# Editing a nanobody against glutaredoxin-1

How does a binder grip a surface that mixes hydrocarbon, charged side chains and exposed backbone? Covering the hydrocarbon releases water, but every polar group buried along with it needs a new partner. That is the problem at this site on glutaredoxin-1 from Salvator merianae. No experiment was done: all structures and effects on binding are computed.

Target: MAEQFVKSKLAPNKVVVFGKPGCPYCHKAMDLLNELRLKPGHMEYVDLTARSDTNEIQNYFQQTTGARTVPRIFIGEKCIGGYTDLESLYRSGELKSMLEKIGAL

Starting nanobody (VHH): EVQLVESGGGLVQAGGSLGLSCSASGLTFSSNIMGWYRQAPGKQREFVARIFISGSTGYADTVKGRFTISRDNAKNTVYLQMNSLKPEDTAVYYCSSFGASLEEYWGQGTLVTVSS

Co-folded model of the target and the binder:
Amino acid sequence: MAEQFVKSKLAPNKVVVFGKPGCPYCHKAMDLLNELRLKPGHMEYVDLTARSDTNEIQNYFQQTTGARTVPRIFIGEKCIGGYTDLESLYRSGELKSMLEKIGAL
Amino acid sequence: EVQLVESGGGLVQAGGSLGLSCSASGLTFSSNIMGWYRQAPGKQREFVARIFISGSTGYADTVKGRFTISRDNAKNTVYLQMNSLKPEDTAVYYCSSFGASLEEYWGQGTLVTVSS
């Protein structure tokens, strides 16, 4: 259930942010990504609170990525971490390289 | 060429400790997410630990509290300190990395045997 749902959101050409409405770092992650003006269809925000199985999804993140916290951020089906990790990639210029490689820029 | 070389494996008694290291070359180490996986005979490779670019860490439930992942960016090395070892921790341990290329690289593995 959780694995199937998470995998259904991922794609080699997508950035997917799993988050919650009351999460400040989720907002910061989306602000950062929106500033980059990704091509339509290459970014998705998934609100975990819209589901009845939120805890199971976060447990799946713990088991597969090592952390259950939000935002949980995936680029090209690889978990890059949370907001602080995204910010580090942005500051180094490597985020743009990743996004170009997957065709999102 | 990217190379990941694990070391530190060996035979250890249950309850003991062992430290693994993985030296990386051919990549921008500080911008790579590093991890440890393990594979016991006849089983699928499983996640053990990960250390992200920010330095934040994550662990599989089966090792949490006993294993510690750390990194030294100056030495291009990631470590796995394994304490309170159990026979079920017996496996080949693999170092992994990925970064901006989104290609995942793996070492050849180092065998850890925990005897009862």

Numbering is sequential along each chain and follows no antibody scheme. The target site includes a helix end and loop at Gln62 to Gly66, strand residues Lys78 to Gly81, and helical surfaces from Thr84 to Ile102. The binder meets it with its three variable loops, CDR1 to CDR3, and part of its framework.

Each mutant is made from, and compared with, the best design so far, called the template. Edits always refer to the binder.

## p.Gly99Thr

Gly99, in CDR3, grazes the target's Met98. With p.Gly99Thr, the complex is predicted to be much less stable.

Thr99 finds no steady contact, and the binder's Leu102 leaves the target's Lys78. The loop may need glycine's small size or backbone freedom.

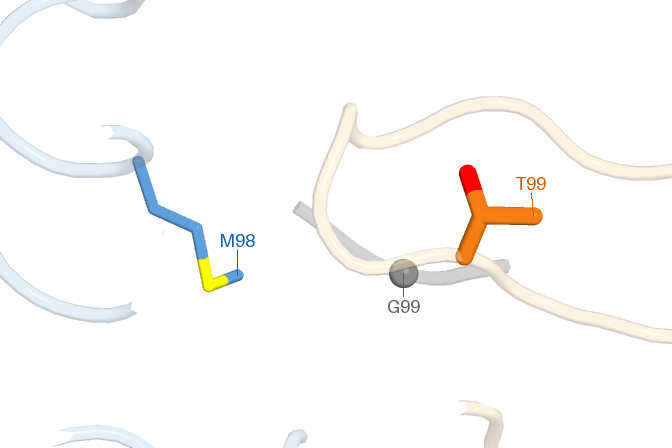
Close-up of p.Gly99Thr near Met98, with the old side chain gray, the new one orange and target residues blue. Dashes in these pictures mark polar contacts in a single prediction; the description keeps to bonds found in a majority of the models.

## p.Phe52Leu/p.Thr57Ile/p.Gly99Val

In CDR2, Phe52 packs against the target's Cys79, Ile80, Gly81 and Asp85, and Thr57 skims its Gly66. Gly99 lies by target Met98. For this mutant, predicted association is strongly disfavored.

No reliable bound structure emerges. Losing the ring and putting another branched residue at 99 are both plausible causes.

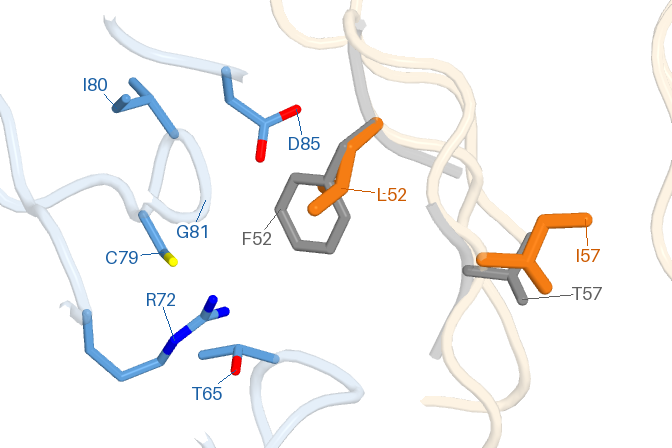
p.Phe52Leu and p.Thr57Ile, with target Thr65, Cys79 to Gly81 and Asp85.

## p.Arg50His/p.Phe52Tyr

Arg50, in CDR2, hydrogen-bonds to the target backbone at Thr64 and Thr65, while Phe52 covers target Cys79 to Gly81 and Asp85. Predicted binding improves after these edits, and the mutant becomes the template.

His50 hardly reaches the threonines. Tyr52 keeps the ring's packing and bonds to the Thr65 backbone, so its hydroxyl may take over part of arginine's job. The binder's Leu102 also shifts from target Lys78 to Lys101. Neither edit can be credited alone.

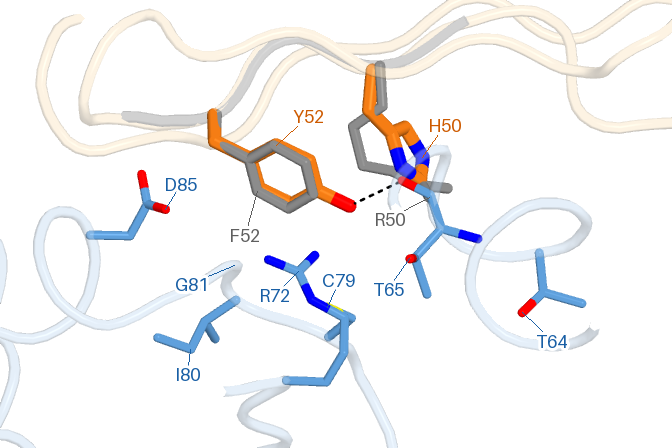
p.Arg50His and p.Phe52Tyr, with target Thr64, Thr65, Cys79 to Gly81 and Asp85.

## p.His50Phe/p.Tyr52Ala/p.Tyr59Ser

His50 brushes target Thr64 and Thr65, Tyr52 joins the target's loop and strand, and Tyr59, also in CDR2, makes a backbone hydrogen bond with target Gln62. The edits leave a much weaker predicted binder.

Its placement is uncertain. Alanine can replace neither the ring nor the hydroxyl at 52, a likely cost, though the other edits may contribute.

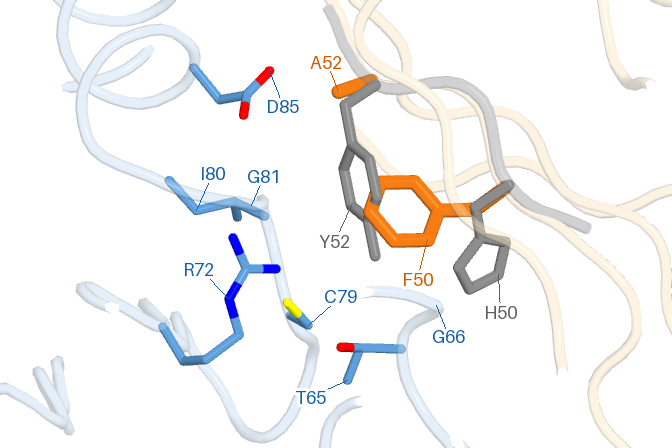
p.Tyr52Ala and p.His50Phe, with target Thr65, Gly66 and Cys79 to Gly81.

## p.Ile33Val/p.Phe98Asp/p.Ser101Gln

Ile33, in CDR1, rests on target Ile80. In CDR3, Phe98 lies against target Lys78 and Met98, and Ser101 grazes target Lys101. The expectation is that these edits greatly weaken binding.

No dependable complex is found. Aspartate might seem a good partner for Lys78, but it probably brings charge to a spot that rewards nonpolar cover. Shortening residue 33 could add to the loss.

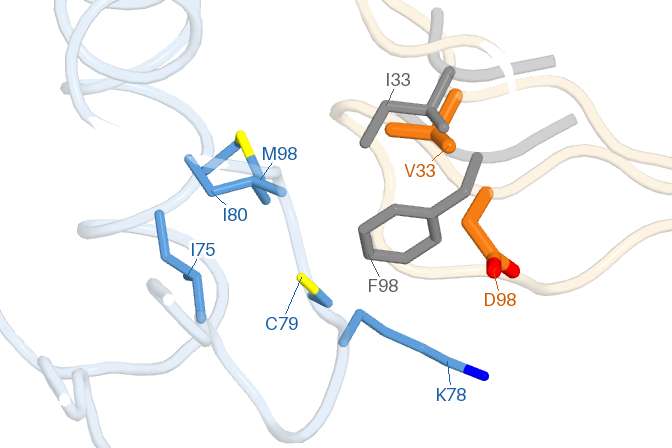
p.Phe98Asp and p.Ile33Val, with target Ile75, Lys78, Ile80 and Met98.

## p.Ile53Gln

Ile53, in CDR2, packs on target Leu89 and bonds through its backbone to target Asp85. This mutant is classed as reducing predicted affinity.

Gln53 still touches Leu89 and hydrogen-bonds to its backbone and to target Ser88 and Ser92. However, the binder's Tyr52 loses Cys79, and its Ser54 loses Thr84 packing and a backbone bond to Asp85. The new bonds seem not to repay the disturbance to their neighbors.

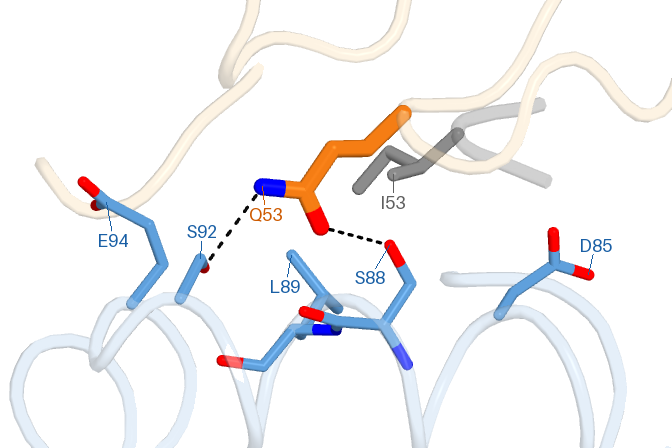
p.Ile53Gln, with target Asp85, Ser88, Leu89 and Ser92.

## p.Ile33Val/p.Gly58Asn/p.Tyr59Arg

Ile33 contacts target Ile80, Gly58 in CDR2 skims target Gly66, and Tyr59 bonds to target Gln62. If the binder acquires these edits, the complex is expected to be far less stable.

The binder cannot be placed with confidence. Asn58 may crowd the target's loop, but Val33 and Arg59 remain suspects.

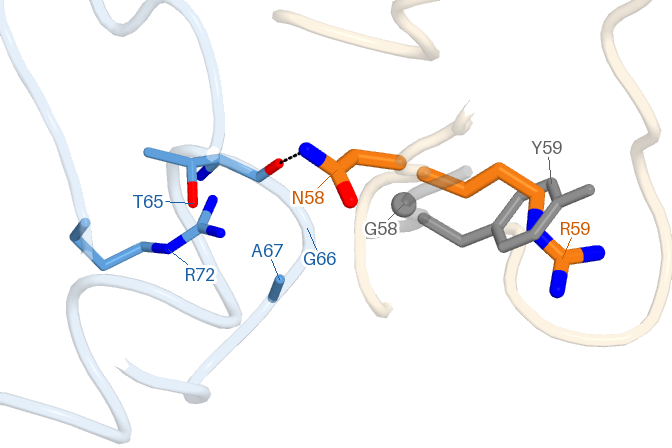
p.Gly58Asn and p.Tyr59Arg, with target Thr65, Gly66, Ala67 and Arg72.

## p.Ile33Leu/p.His50Thr/p.Ala100Tyr

Ile33 sits on target Ile80, His50 is marginal at target Thr64 and Thr65, and Ala100, in CDR3, touches target Glu94 and Met98. Predicted association is favored over the template, which this mutant replaces.

Leu33 keeps Ile80, Thr50 only brushes Thr65, and Tyr100 extends its packing to Lys101. The binder's framework Tyr37 gains a hydrogen bond to target Lys78. Better packing is a possible reason, but this mutant cannot show which edit matters.

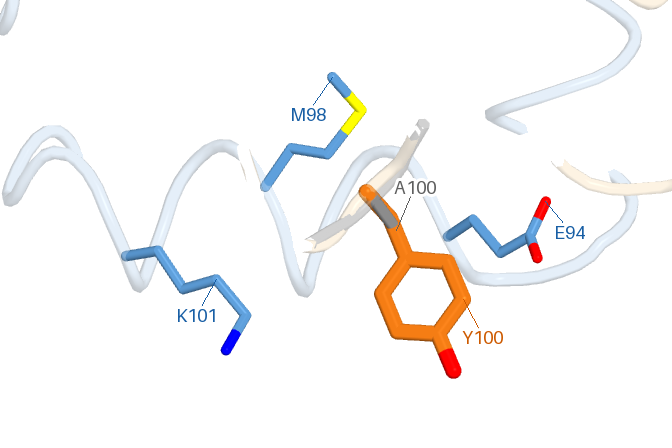
p.Ala100Tyr, with target Glu94, Met98 and Lys101.

## p.Ser31Ala/p.Tyr52Ser/p.Leu102Ile

Ser31, in CDR1, hydrogen-bonds to target Glu94. Tyr52 covers the target's strand, and Leu102, in CDR3, packs against target Met98, Lys101 and Ile102. Computed binding falls sharply after these edits.

No trustworthy arrangement is found. Once more a large loss accompanies removal of the ring at 52, although the missing Ser31 hydroxyl could also matter.

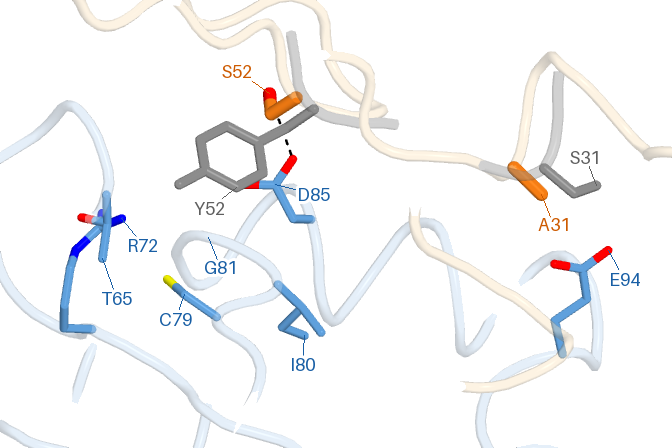
p.Tyr52Ser and p.Ser31Ala, with target Thr65, Cys79 to Gly81, Asp85 and Glu94.

## p.Ser54Ile/p.Ser101Arg

Ser54, in CDR2, packs on target Thr84 and Asp85, bonding to Asp85 through both side chain and backbone. Ser101 just reaches target Lys101. The pair makes a weaker predicted binder.

Ile54 keeps the packing without the hydrogen bonds, and Arg101 remains peripheral. Covering a carboxylate while withdrawing its partners is the likelier cost, though arginine near lysine may not help.

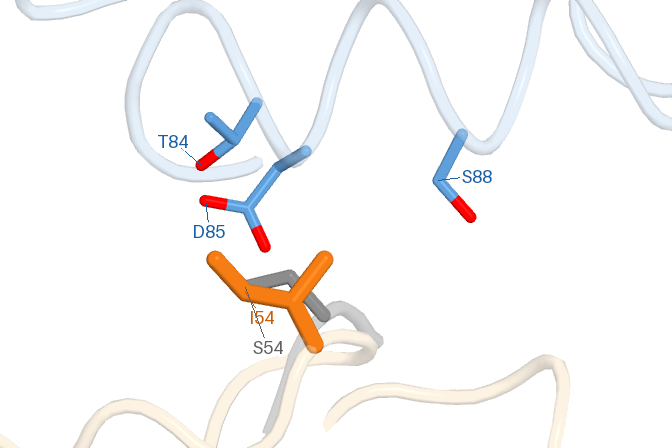
p.Ser54Ile, with target Thr84, Asp85 and Ser88.

## p.Tyr100Ala

Tyr100 lies across target Glu94, Met98 and Lys101. Returning it to alanine is expected to strengthen binding, and this mutant becomes the template.

Ala100 packs on Glu94 and makes a backbone hydrogen bond with Lys101, perhaps because a small residue lets the loop settle. The earlier gain therefore appears to come from Leu33, Thr50 or both. An improved mutant can contain an unhelpful edit.

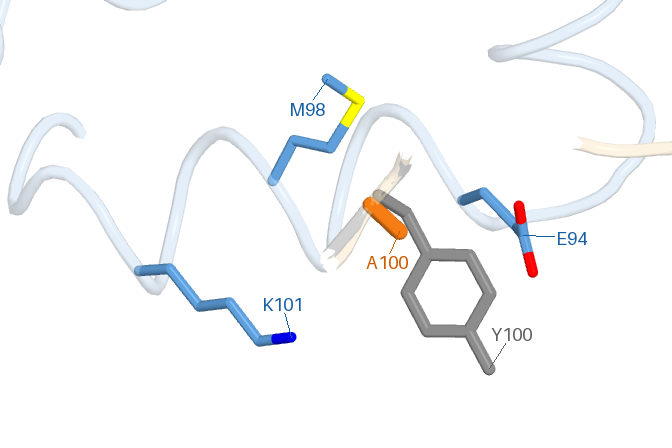
p.Tyr100Ala, with target Glu94, Met98 and Lys101.

## p.Gly58Tyr

Gly58 makes only glancing contact with target Gly66. The computed classification for this mutant is strongly affinity-reducing.

No convincing bound structure remains. As with Asn58, there may be no room for a side chain beside the target's loop, or CDR2 may need glycine's flexibility.

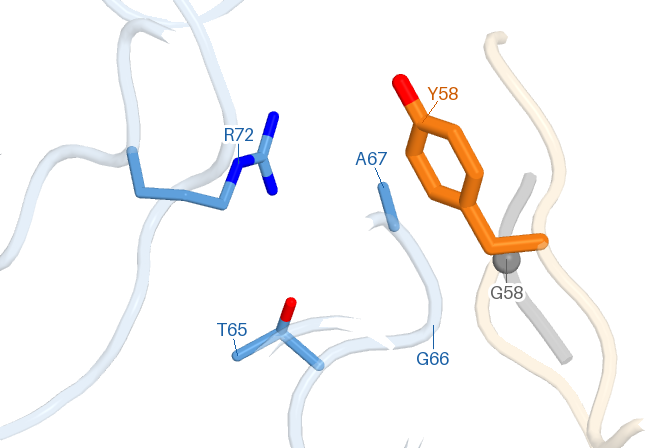
p.Gly58Tyr, with target Thr65, Gly66, Ala67 and Arg72.

## p.Ile53Gln in the Leu33/Thr50 template

Ile53 still contacts target Leu89 and Asp85. With glutamine here, the complex is predicted to be about as stable as before, and the template stays.

Gln53 packs on target Ser88 and Leu89 and bonds to Ser88 and Glu94. The binder's Tyr52 and Ser54 suffer the same losses as before, but its Ser56 now bonds to Asp85. That may compensate, suggesting that an edit's cost depends on its background.

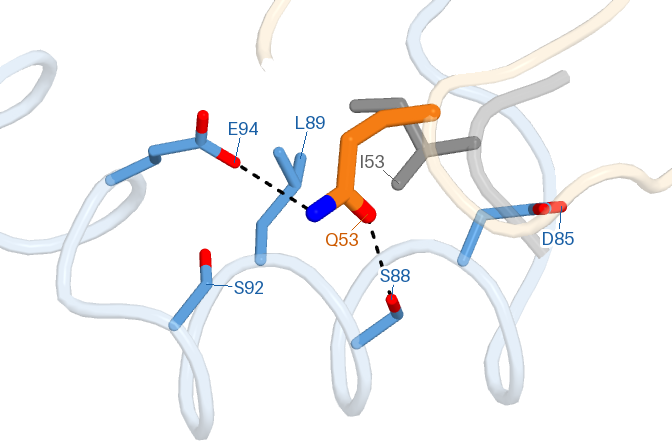
p.Ile53Gln, with target Asp85, Ser88, Leu89 and Glu94.

## p.Tyr59Arg/p.Phe98Tyr

Tyr59 makes backbone hydrogen bonds with target Gln62 and Gly66, and Phe98 packs on target Lys78 and Ile80. Predicted association is on par with the template, which is retained.

Arg59 keeps only the Gln62 bond. Tyr98 preserves the packing and bonds to the target backbone at Ile75 and Gly76, while the binder's Ile53 and Ala100 lose their backbone bonds. Gains and losses may cancel.

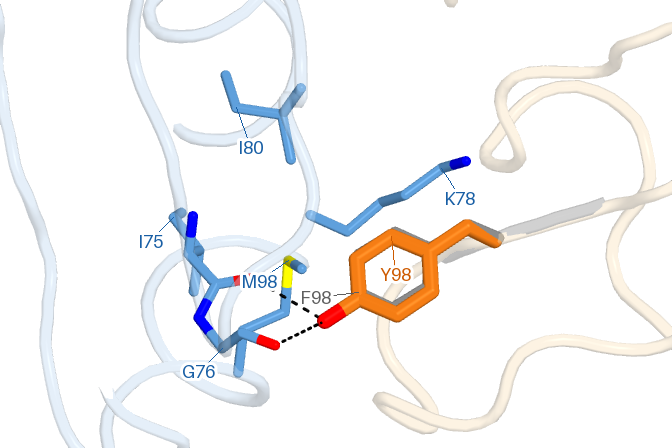
p.Phe98Tyr, with target Ile75, Gly76, Lys78 and Ile80.

## p.Thr50Arg

Thr50 lightly touches target Thr65. Predicted binding is reduced after p.Thr50Arg.

The restored arginine does not recover its original backbone bonds. It lies near the target's positive Lys78, and the binder's Tyr59 loses its bond with Gly66. With Tyr52 already serving Thr65, arginine probably adds repulsion for little return.

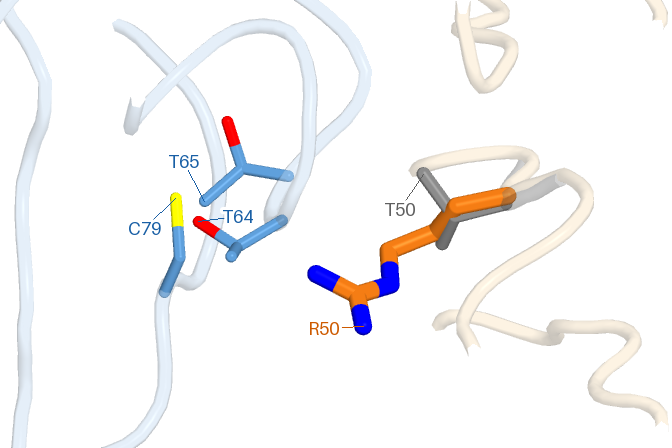
p.Thr50Arg, with target Thr64, Thr65 and Cys79.

## p.Leu102Met

Leu102 rests against target Met98, Lys101 and Ile102. Methionine gives an about equally good predicted binder, so the template stays.

Met102 also reaches target Ile75, but the binder loses Ala100's bond with Lys101 and Glu104's packing on Lys78. The extra reach seems to be offset by those losses.

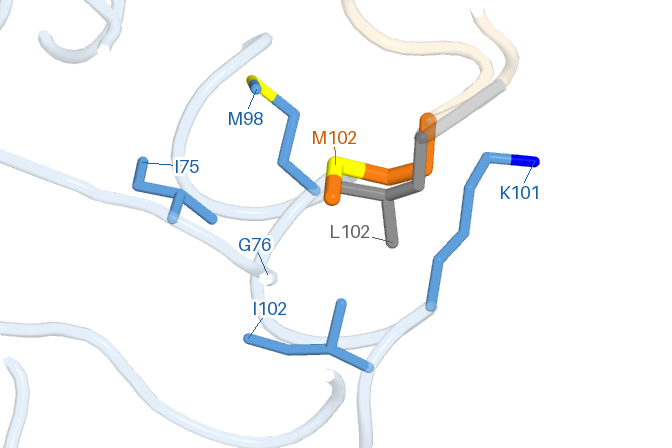
p.Leu102Met, with target Ile75, Met98, Lys101 and Ile102.

## p.Leu33Met/p.Leu102Val

Leu33 packs on target Ile80, and Leu102 on target Met98, Lys101 and Ile102. These edits are expected to leave binding essentially unchanged, and they are not carried forward.

Met33 trades Ile80 for Lys78, Val102 keeps leucine's partners, and the binder's Phe98 picks up target Met98. These nonpolar contacts appear able to rearrange at little cost.

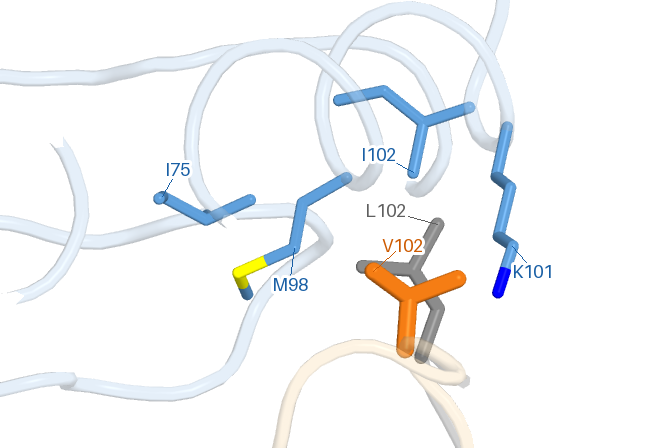
p.Leu102Val, with target Ile75, Met98, Lys101 and Ile102.

## What this target wants

The best design is the template produced by p.Tyr100Ala. It differs from the start by p.Ile33Leu/p.Arg50Thr/p.Phe52Tyr and has much better predicted binding, with a confidently modelled interface.

Final nanobody: EVQLVESGGGLVQAGGSLGLSCSASGLTFSSNLMGWYRQAPGKQREFVATIYISGSTGYADTVKGRFTISRDNAKNTVYLQMNSLKPEDTAVYYCSSFGASLEEYWGQGTLVTVSS

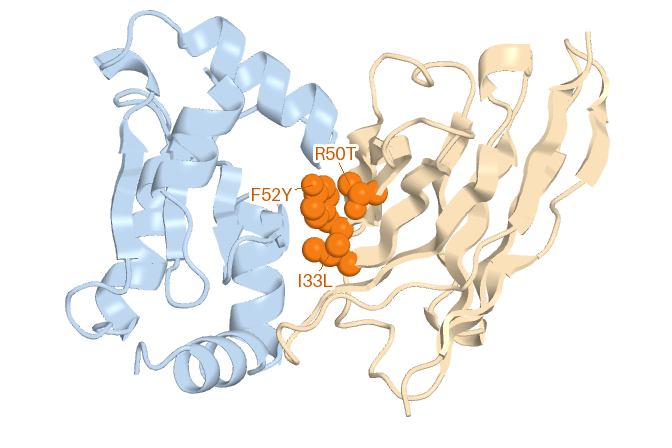
The final complex, with the target pale blue, the binder pale orange and side chains that differ from the start as orange spheres.

The predictions favor an aromatic ring at binder position 52 over the target's Cys79 to Gly81, with tyrosine also satisfying the Thr65 backbone. Beside it, they favor Ile53 on target Leu89 and a small hydrogen-bond donor, Ser54, at target Asp85. Binder Ser31 pairs with target Glu94, while binder Phe47 and Tyr59 hold the Gln62 to Gly66 region, although these roles are not tested singly.

Around target Lys78 and Ile80, the favored binder offers Leu33 and a ring at 98 for packing, Tyr37 for a hydrogen bond and Glu104 for a salt bridge. Position 102 accepts several aliphatic side chains against target Met98 and Ile102.

Elsewhere the predictions favor small residues: glycine at 58 and 99, alanine over tyrosine at 100, and threonine over arginine at 50. They argue against positive charge near Lys78 and, less directly, against removing the ring at 52 or 98 or leaving Asp85 without hydrogen-bond partners.